Scientist: This site on a JAB domain-containing protein from Gammaproteobacteria mixes acidic and aromatic loop residues with partly hydrophobic helical surface. How does an antibody Fv cover the greasy parts while giving the polar groups partners to replace water?

The target is: MQFFIDLTEKQHDVIWRHLLPEGATQESAAFIFAEFHEDNKTLLLKAQDYFLVEQDGFIAQYDDYIELSDESRISIIKQAHQTNTALIELHSHPFDSPWSAAFSIADMNGFEETVPHMWWRLPGRPYAAIVVSPRGFDSLVWQKDPNSPECLSALRVDKKVLKPTGMTLGGKHVISK

The starting Fv is: VH: DVQLQESGPGLVKPSQSLSLTCSVTGYSITKVKSVNWIRQFPGNKLEWMGYIWPRGMMFYNPSLKNRVSITRDTSKNQFFLKLNSVTAEDTARYYCTRFRKRYMYWGQGTLVTVSA VL: DIVMTQSQKFMSTSVGDRVSITCKASQNIGKYLAWYQQKPGQSPKLLIYSASNRKTGVPDRFTGSGSGTDFTLTINNMKSEDLADYFCQQILVLPLTFGAGTKLELK

The two are predicted to dock like this:
Amino acid sequence: MQFFIDLTEKQHDVIWRHLLPEGATQESAAFIFAEFHEDNKTLLLKAQDYFLVEQDGFIAQYDDYIELSDESRISIIKQAHQTNTALIELHSHPFDSPWSAAFSIADMNGFEETVPHMWWRLPGRPYAAIVVSPRGFDSLVWQKDPNSPECLSALRVDKKVLKPTGMTLGGKHVISK
Amino acid sequence: DVQLQESGPGLVKPSQSLSLTCSVTGYSITKVKSVNWIRQFPGNKLEWMGYIWPRGMMFYNPSLKNRVSITRDTSKNQFFLKLNSVTAEDTARYYCTRFRKRYMYWGQGTLVTVSA
Amino acid sequence: DIVMTQSQKFMSTSVGDRVSITCKASQNIGKYLAWYQQKPGQSPKLLIYSASNRKTGVPDRFTGSGSGTDFTLTINNMKSEDLADYFCQQILVLPLTFGAGTKLELK
Repeated sequence: MQFFIDLTEKQHDVIWRHLLPEGATQESAAFIFAEFHEDNKTLLLKAQDYFLVEQDGFIAQYDDYIELSDESRISIIKQAHQTNTALIELHSHPFDSPWSAAFSIADMNGFEETVPHMWWRLPGRPYAAIVVSPRGFDSLVWQKDPNSPECLSALRVDKKVLKPTGMTLGGKHVISK
Repeated sequence: DVQLQESGPGLVKPSQSLSLTCSVTGYSITKVKSVNWIRQFPGNKLEWMGYIWPRGMMFYNPSLKNRVSITRDTSKNQFFLKLNSVTAEDTARYYCTRFRKRYMYWGQGTLVTVSA
Repeated sequence: DIVMTQSQKFMSTSVGDRVSITCKASQNIGKYLAWYQQKPGQSPKLLIYSASNRKTGVPDRFTGSGSGTDFTLTINNMKSEDLADYFCQQILVLPLTFGAGTKLELK
């Protein structure tokens, strides 16, 4: 199964500028509300709208960790429900390193709680996450169940095809024996 | 409070397999689905051995050359470490740990000696 | 793998001193660094997360600083209960890696 996320160039520019502004030192977050289309070979998430999380939308925001307020999370879920869209969460790693474009252990542990909750609140919908950095991005897609993510095949920005690093799941390390 | 307690044989002969248990109390591991295994050698060097994440997502240190496996049993509320083909260089204190939000929580550790 | 180097294995100190323990990462890890204290017979205990944030309950005489590749744990007004081993750990990528430790000893 191949997994795609589609954005317009304007959507990509606005979201990435928010996530990685010049001189950024703290992690930032955003959400995409995407219509979703699935067949036997492909899951497509096509962005319809987005939400840029402002500083007051966090209860914790650090260089390497963020946590949304309950109010922000409820609002985002309500919008996804009302618009019949799937959620894509995004956050940034604002440092220049070969490994910055991969989800951290903290991110992966956060998904352990967040993704099952989102599946319960938005049943029948896929969920996705993107981490962006100066070195590129990585992305995970939950399509089958909330505990079994897969790597995104590509992010498509109008005519451009952008590949994730794949470092989170498919890197140098043993995944399964 | 979540507590982690390691247990195992204490003494293992070379070329055999080392098997350890991490018992979790305070939470069901249907909710706490992930742990790391970390070992500390004589001389205090720490080595991360691997990490189990929900539904068969396991990540192992390549330095262990595929000798390691991490599993779980939710009915017993336990995680397991198996290390094959051990040598004296595998003598260490073995910890199970979990990462929750920004903190890593450590068990007490269990000493395993590999000796003829 | 990201190598974490604590260049001094031992540091001699006295009660009341200001002590600085260094840790160097082989590559840029941002602020994805933790500091641990370990006393004999005990498991490591977290002191500092995200390079500079104290865990709840850690005295404010412990401060962490640095980002990128160079990190420092500073103990101001050292106390006898601070005699321990201190380790840094990167938590950015797998495999997670640790410094070799620095042991504080009395002069």

Colleague: All structures and binding outcomes here are computed predictions, not measurements. H: and L: mark the binder's heavy and light chains, and target residues have no prefix. Numbering is sequential along each chain, not by an antibody scheme. Each trial builds on the best design so far, the baseline.

Scientist: Evaluate the effect of L:p.Val93Gly on affinity.

Colleague: Predicted affinity increases greatly, and this becomes the baseline. In CDR-L3, L:Val93 rests against Trp99, which glycine only grazes. L:Gln27 also leaves Trp99, and H:Tyr51 takes over from L:Leu94 against Ile105. Less packing hardly explains a gain, but glycine may relieve crowding or permit a better loop conformation.

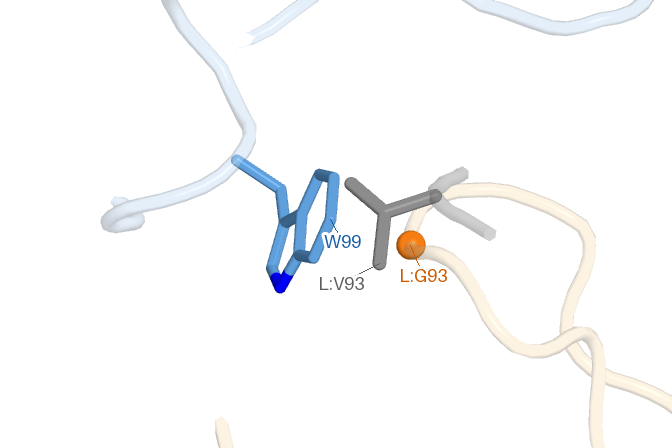
L:p.Val93Gly beside Trp99, with the old side chain gray, the new one orange and target residues blue. Throughout, dashed lines are the polar contacts of just the one model drawn; the discussion ignores those that don't recur across predictions.

Scientist: Does L:p.Gly93Lys weaken or strengthen binding?

Colleague: It sharply weakens predicted binding, so glycine stays. Lysine restores packing with Trp99, but L:Ile2 loses that ring, H:Phe59 leaves Leu169, and the H:Arg100 salt bridge to Glu113 breaks. A side chain here may disturb how the whole Fv sits.

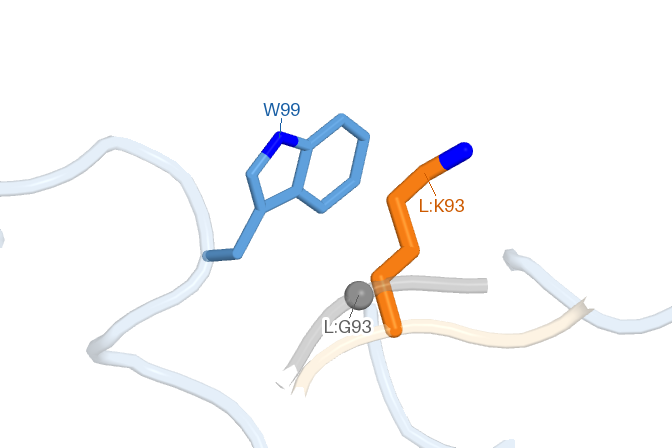
L:p.Gly93Lys beside Trp99.

Scientist: Tell me whether H:p.Ser34Lys improves affinity.

Colleague: No, predicted affinity drops steeply, and the baseline stands. H:Ser34 in CDR-H1 hydrogen-bonds to Asn109 and Glu112. The variant cannot be placed reliably, so its contacts are unknown. Lysine might seem suited to a glutamate, but it is probably too long for the space serine occupies.

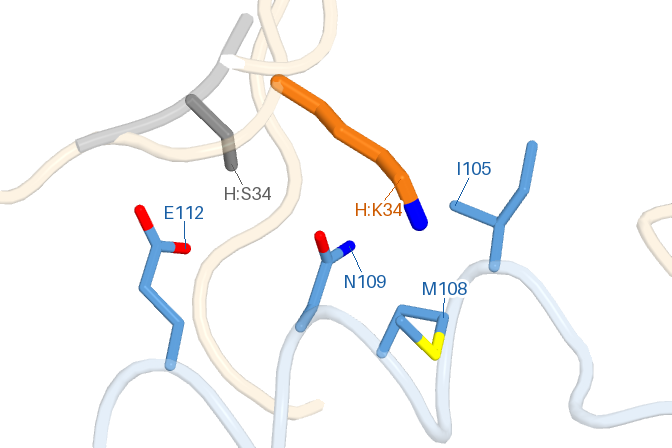
H:p.Ser34Lys with Ile105, Met108, Asn109 and Glu112.

Scientist: Suppose H:p.Arg100Lys + L:p.Ile29Val + L:p.Gly93Thr were introduced. What would happen?

Colleague: Binding would be expected to weaken greatly, so none is kept. In CDR-H3, lysine retains the charge of H:Arg100 but not its salt bridge to Glu113. L:Val29 in CDR-L1 skims Phe95 just as isoleucine does, while L:Thr93 lies against Trp99. Elsewhere, H:Phe99 loses its backbone hydrogen bond to Asn109. The result fits a preference for L:Gly93, though no mutation is isolated.

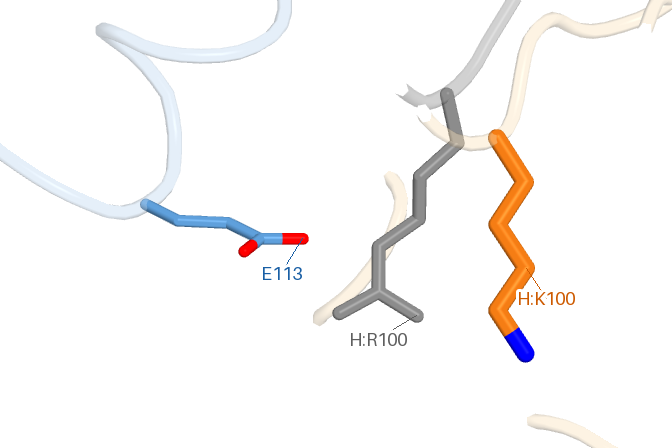
H:p.Arg100Lys with Glu113.

Scientist: Up, down or flat: how does H:p.Tyr51Asn + H:p.Gly56Thr + L:p.Gly93Met affect binding?

Colleague: Far down, by prediction, and the baseline is unchanged. In CDR-H2, H:Tyr51 covers Ile105 and H:Gly56 brushes Val174 and Ser176, while L:Gly93 lies near Trp99. No dependable arrangement emerges for the variant. Removing the ring or adding bulk at either glycine could be responsible.

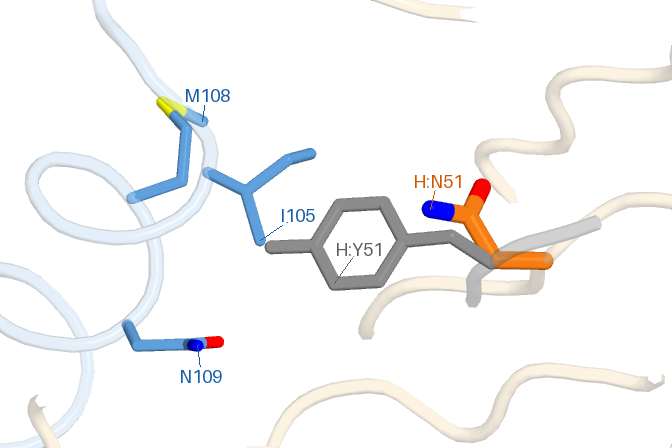
H:p.Tyr51Asn with Ile105, Met108 and Asn109.

Scientist: Evaluate the effect of H:p.Trp53Ser + L:p.Tyr32Lys.

Colleague: Computed affinity decreases greatly, and both are discarded. H:Trp53 in CDR-H2 nestles against Met108, Phe111, Glu112 and Pro149. L:Tyr32 in CDR-L1 hydrogen-bonds to Glu27 and His93 while touching Asp64, Phe95 and Ser104. The variant's placement is too uncertain to read, but losing both rings plausibly removes an anchor from each chain.

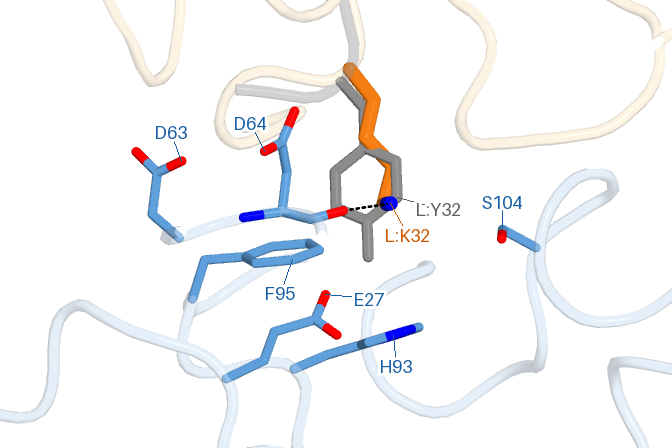
L:p.Tyr32Lys with Glu27, Asp64, His93 and Phe95.

Scientist: Does L:p.Asn28Phe + L:p.Tyr32Phe + L:p.Ile91Val weaken or strengthen binding?

Colleague: It weakens modelled binding, so the baseline holds. L:Phe32 keeps ring packing but lacks the hydroxyl that bonds to Glu27 and His93. Nearby, L:Phe28 trades a hydrogen bond to the Asp96 backbone for contact with Phe95. In CDR-L3, L:Val91 loses isoleucine's faint touch on Ser104 and Ile105. The missing hydrogen bonds are a plausible cause, though the mutations are not separated.

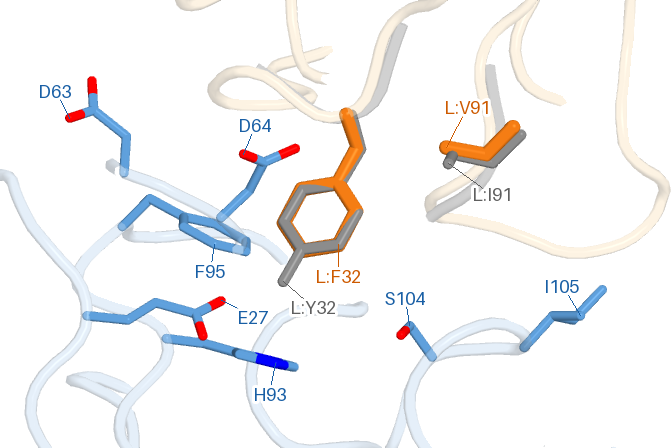
L:p.Tyr32Phe + L:p.Ile91Val with Glu27, His93, Phe95, Ser104 and Ile105.

Scientist: Tell me whether L:p.Tyr32Lys alone improves affinity.

Colleague: No, predicted affinity drops, and tyrosine stays. Lysine forms a salt bridge with Glu27 and bonds to the Asp64 backbone, but loses His93 and Ser104. Charge apparently cannot replace a ring with a polar tip. The drop is smaller than with H:p.Trp53Ser included, suggesting that the tryptophan matters too.

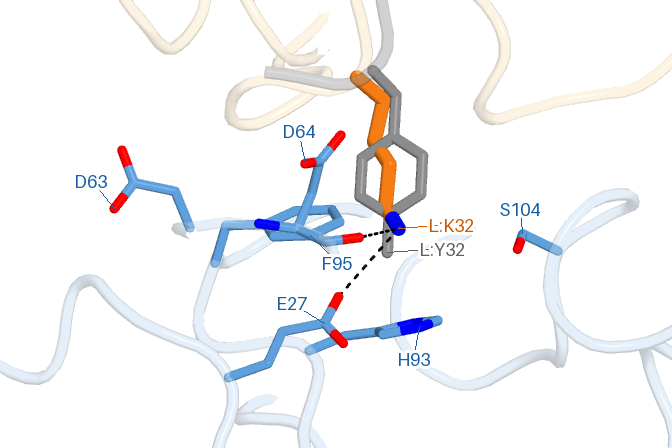
L:p.Tyr32Lys with Glu27, Asp64, His93, Phe95 and Ser104.

Scientist: Suppose H:p.Met57Val + H:p.Arg102Ile were introduced. What would happen?

Colleague: Little change in binding is predicted, and neither is kept. In CDR-H2, H:Met57 touches Pro149 and Leu169, whereas valine makes a backbone hydrogen bond with Ile175. In CDR-H3, H:Ile102 keeps arginine's contact with Tyr65 but not Tyr62. Other contacts shift too, and gains may offset losses.

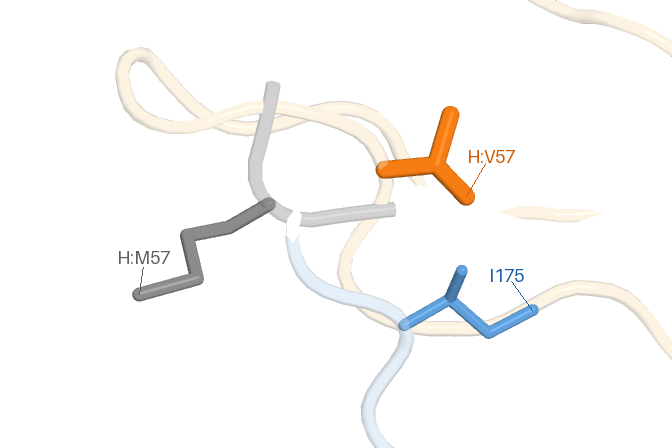
H:p.Met57Val beside Ile175, with the old binder laid onto the new pose.

Scientist: Up, down or flat: how does L:p.Ser50Ala affect binding?

Colleague: Flat in the prediction, so serine remains. Alanine removes this CDR-L2 residue's hydrogen bond to Asp64, and the salt bridge from H:Arg100 to Glu113 also goes. Either these add little, or a new backbone bond between H:Tyr60 and His173 compensates.

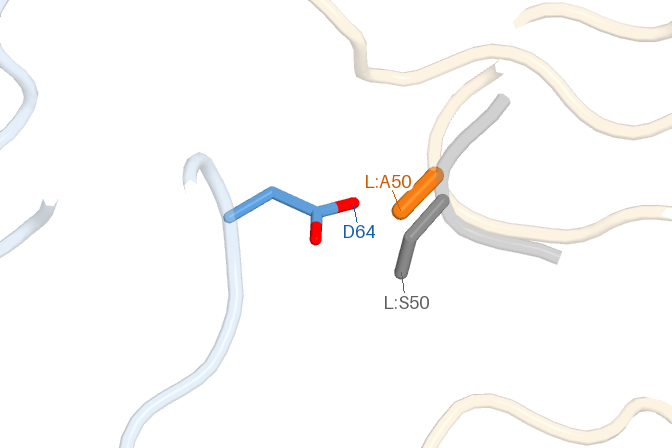
L:p.Ser50Ala beside Asp64.

Scientist: Evaluate the effect of H:p.Arg100Tyr + L:p.Gly30Leu + L:p.Leu94Met.

Colleague: Predicted affinity decreases sharply, leaving the baseline in place. Tyrosine cannot reproduce the salt bridge to Glu113, although the previous trial suggests that loss is tolerable. L:Gly30 in CDR-L1 and L:Leu94 in CDR-L3 only skim Phe95 and Trp99, respectively. Crowding is possible, but the variant has no trustworthy structure to show a cause.

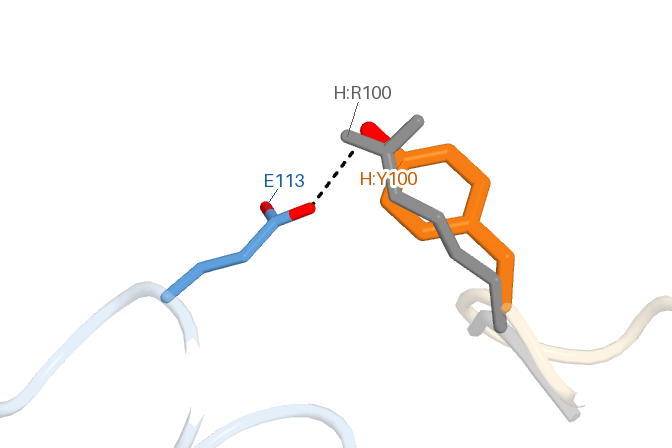
H:p.Arg100Tyr with Glu113.

Scientist: Does H:p.Pro54Gln + H:p.Phe99Tyr + L:p.Ser50Gly weaken or strengthen binding?

Colleague: It strengthens predicted binding, and all three enter the baseline. H:Gln54 in CDR-H2 meets Glu112 and Asn147 as proline does. H:Tyr99 in CDR-H3 preserves packing with Ile105 and Ala106 and the backbone bond to Asn109. L:Gly50 gives up the Asp64 hydrogen bond, while H:Phe59 gains Met108. That hydrophobic contact may help, but these small shifts do not clearly explain the gain.

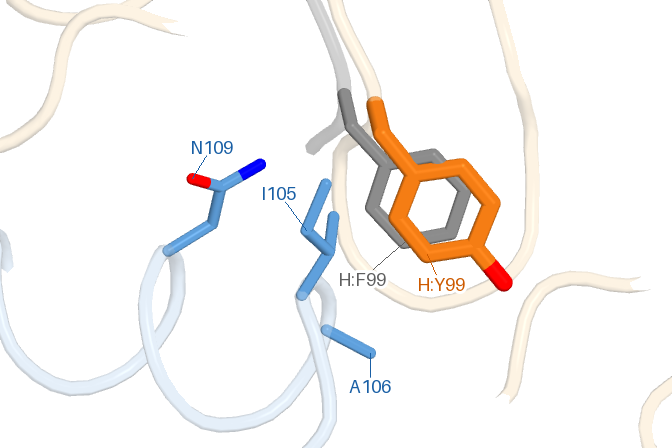
H:p.Phe99Tyr with Ile105, Ala106 and Asn109.

Scientist: Tell me whether L:p.Leu92Asp improves affinity.

Colleague: No, computed affinity drops a long way, so leucine stays. L:Leu92 in CDR-L3 lies against Phe95 and Trp99. Aspartate keeps Trp99 and hydrogen-bonds to Ser97 but loses Phe95, while L:Tyr32 loses both His93 and Phe95. Stripping water from a carboxylate beside these rings probably costs more than the new bond repays.

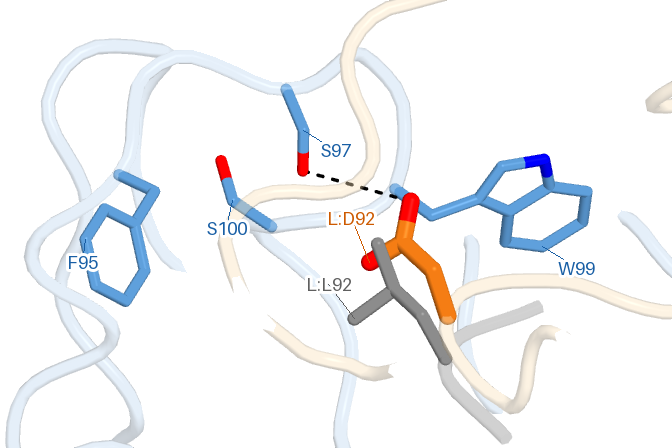
L:p.Leu92Asp with Phe95, Ser97, Trp99 and Ser100.

Scientist: Suppose H:p.Trp53Arg + H:p.Lys101Asn + L:p.Tyr32His were introduced. What would happen?

Colleague: Binding would be expected to weaken severely, and none is carried forward. The mutations replace the indole against Met108 and Phe111, the CDR-H3 lysine that touches Tyr65 and pairs with Glu67, and the tyrosine bonded to Glu27 and His93. The new contacts cannot be assigned with confidence. The result echoes earlier losses of those aromatics, without isolating any mutation.

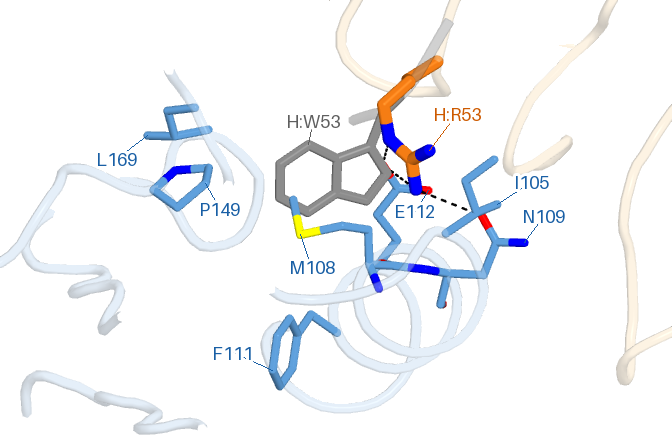
H:p.Trp53Arg with Met108, Phe111, Glu112 and Pro149.

Scientist: Up, down or flat: how does H:p.Tyr60Gln + H:p.Tyr99Val affect binding?

Colleague: Up, by prediction, and both join the baseline. In CDR-H2, H:Tyr60 merely brushes Lys172, whereas glutamine lies against Ile175 and pairs its backbone with that of His173. H:Met58 gains a backbone bond with Ile175, and H:Phe59 reaches Val174. H:Val99 retains the contacts with Ile105, Ala106 and Asn109, so a ring seems unnecessary there. Closer backbone pairing may explain the gain, but either mutation could promote it.

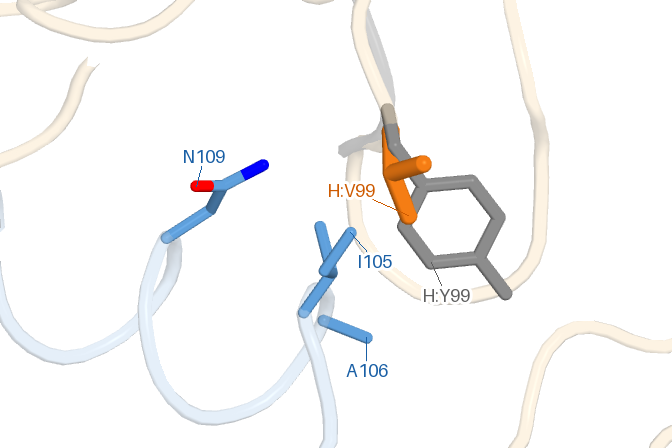
H:p.Tyr99Val with Ile105, Ala106 and Asn109.

Scientist: Which design is best overall?

Colleague: The one carrying H:p.Pro54Gln + H:p.Tyr60Gln + H:p.Phe99Val + L:p.Ser50Gly + L:p.Val93Gly. It is predicted to bind far better than the start, with a confidently modelled interface.

Its sequence is: VH: DVQLQESGPGLVKPSQSLSLTCSVTGYSITKVKSVNWIRQFPGNKLEWMGYIWQRGMMFQNPSLKNRVSITRDTSKNQFFLKLNSVTAEDTARYYCTRVRKRYMYWGQGTLVTVSA VL: DIVMTQSQKFMSTSVGDRVSITCKASQNIGKYLAWYQQKPGQSPKLLIYGASNRKTGVPDRFTGSGSGTDFTLTINNMKSEDLADYFCQQILGLPLTFGAGTKLELK

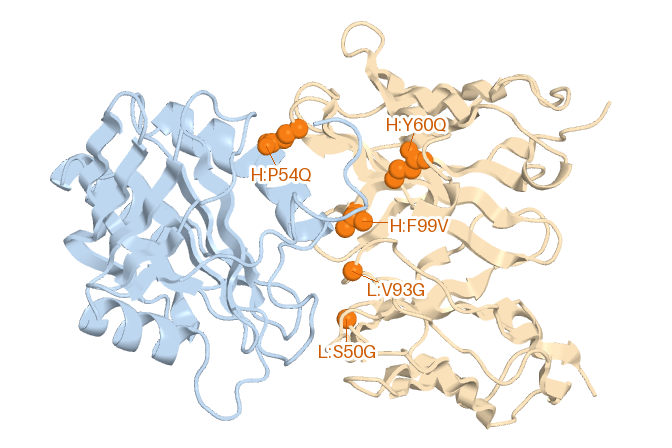
The final complex, with the target pale blue, the binder pale orange and side chains that differ from the start as orange spheres.

Scientist: What does this target want from a binder?

Colleague: The predictions favor an aromatic anchor on each chain: H:Trp53 against Met108 and Phe111, and L:Tyr32 with its hydroxyl reaching Glu27 and His93. They favor small, polar H:Ser34 beside Asn109 and Glu112, hydrophobic L:Leu92 against Phe95 and Trp99, and no side chain next door at L:Gly93.

With less direct support, they favor nonpolar cover for Ile105 from H:Tyr51 and H:Val99, CDR-H2 backbone pairing with His173 and Ile175, and positive side chains facing acids, as with H:Lys101 and Glu67.

They argue against lysine in place of H:Ser34 or L:Gly93, a carboxylate in place of L:Leu92, and trading the aromatic anchors for small or charged residues, even where a new salt bridge can form.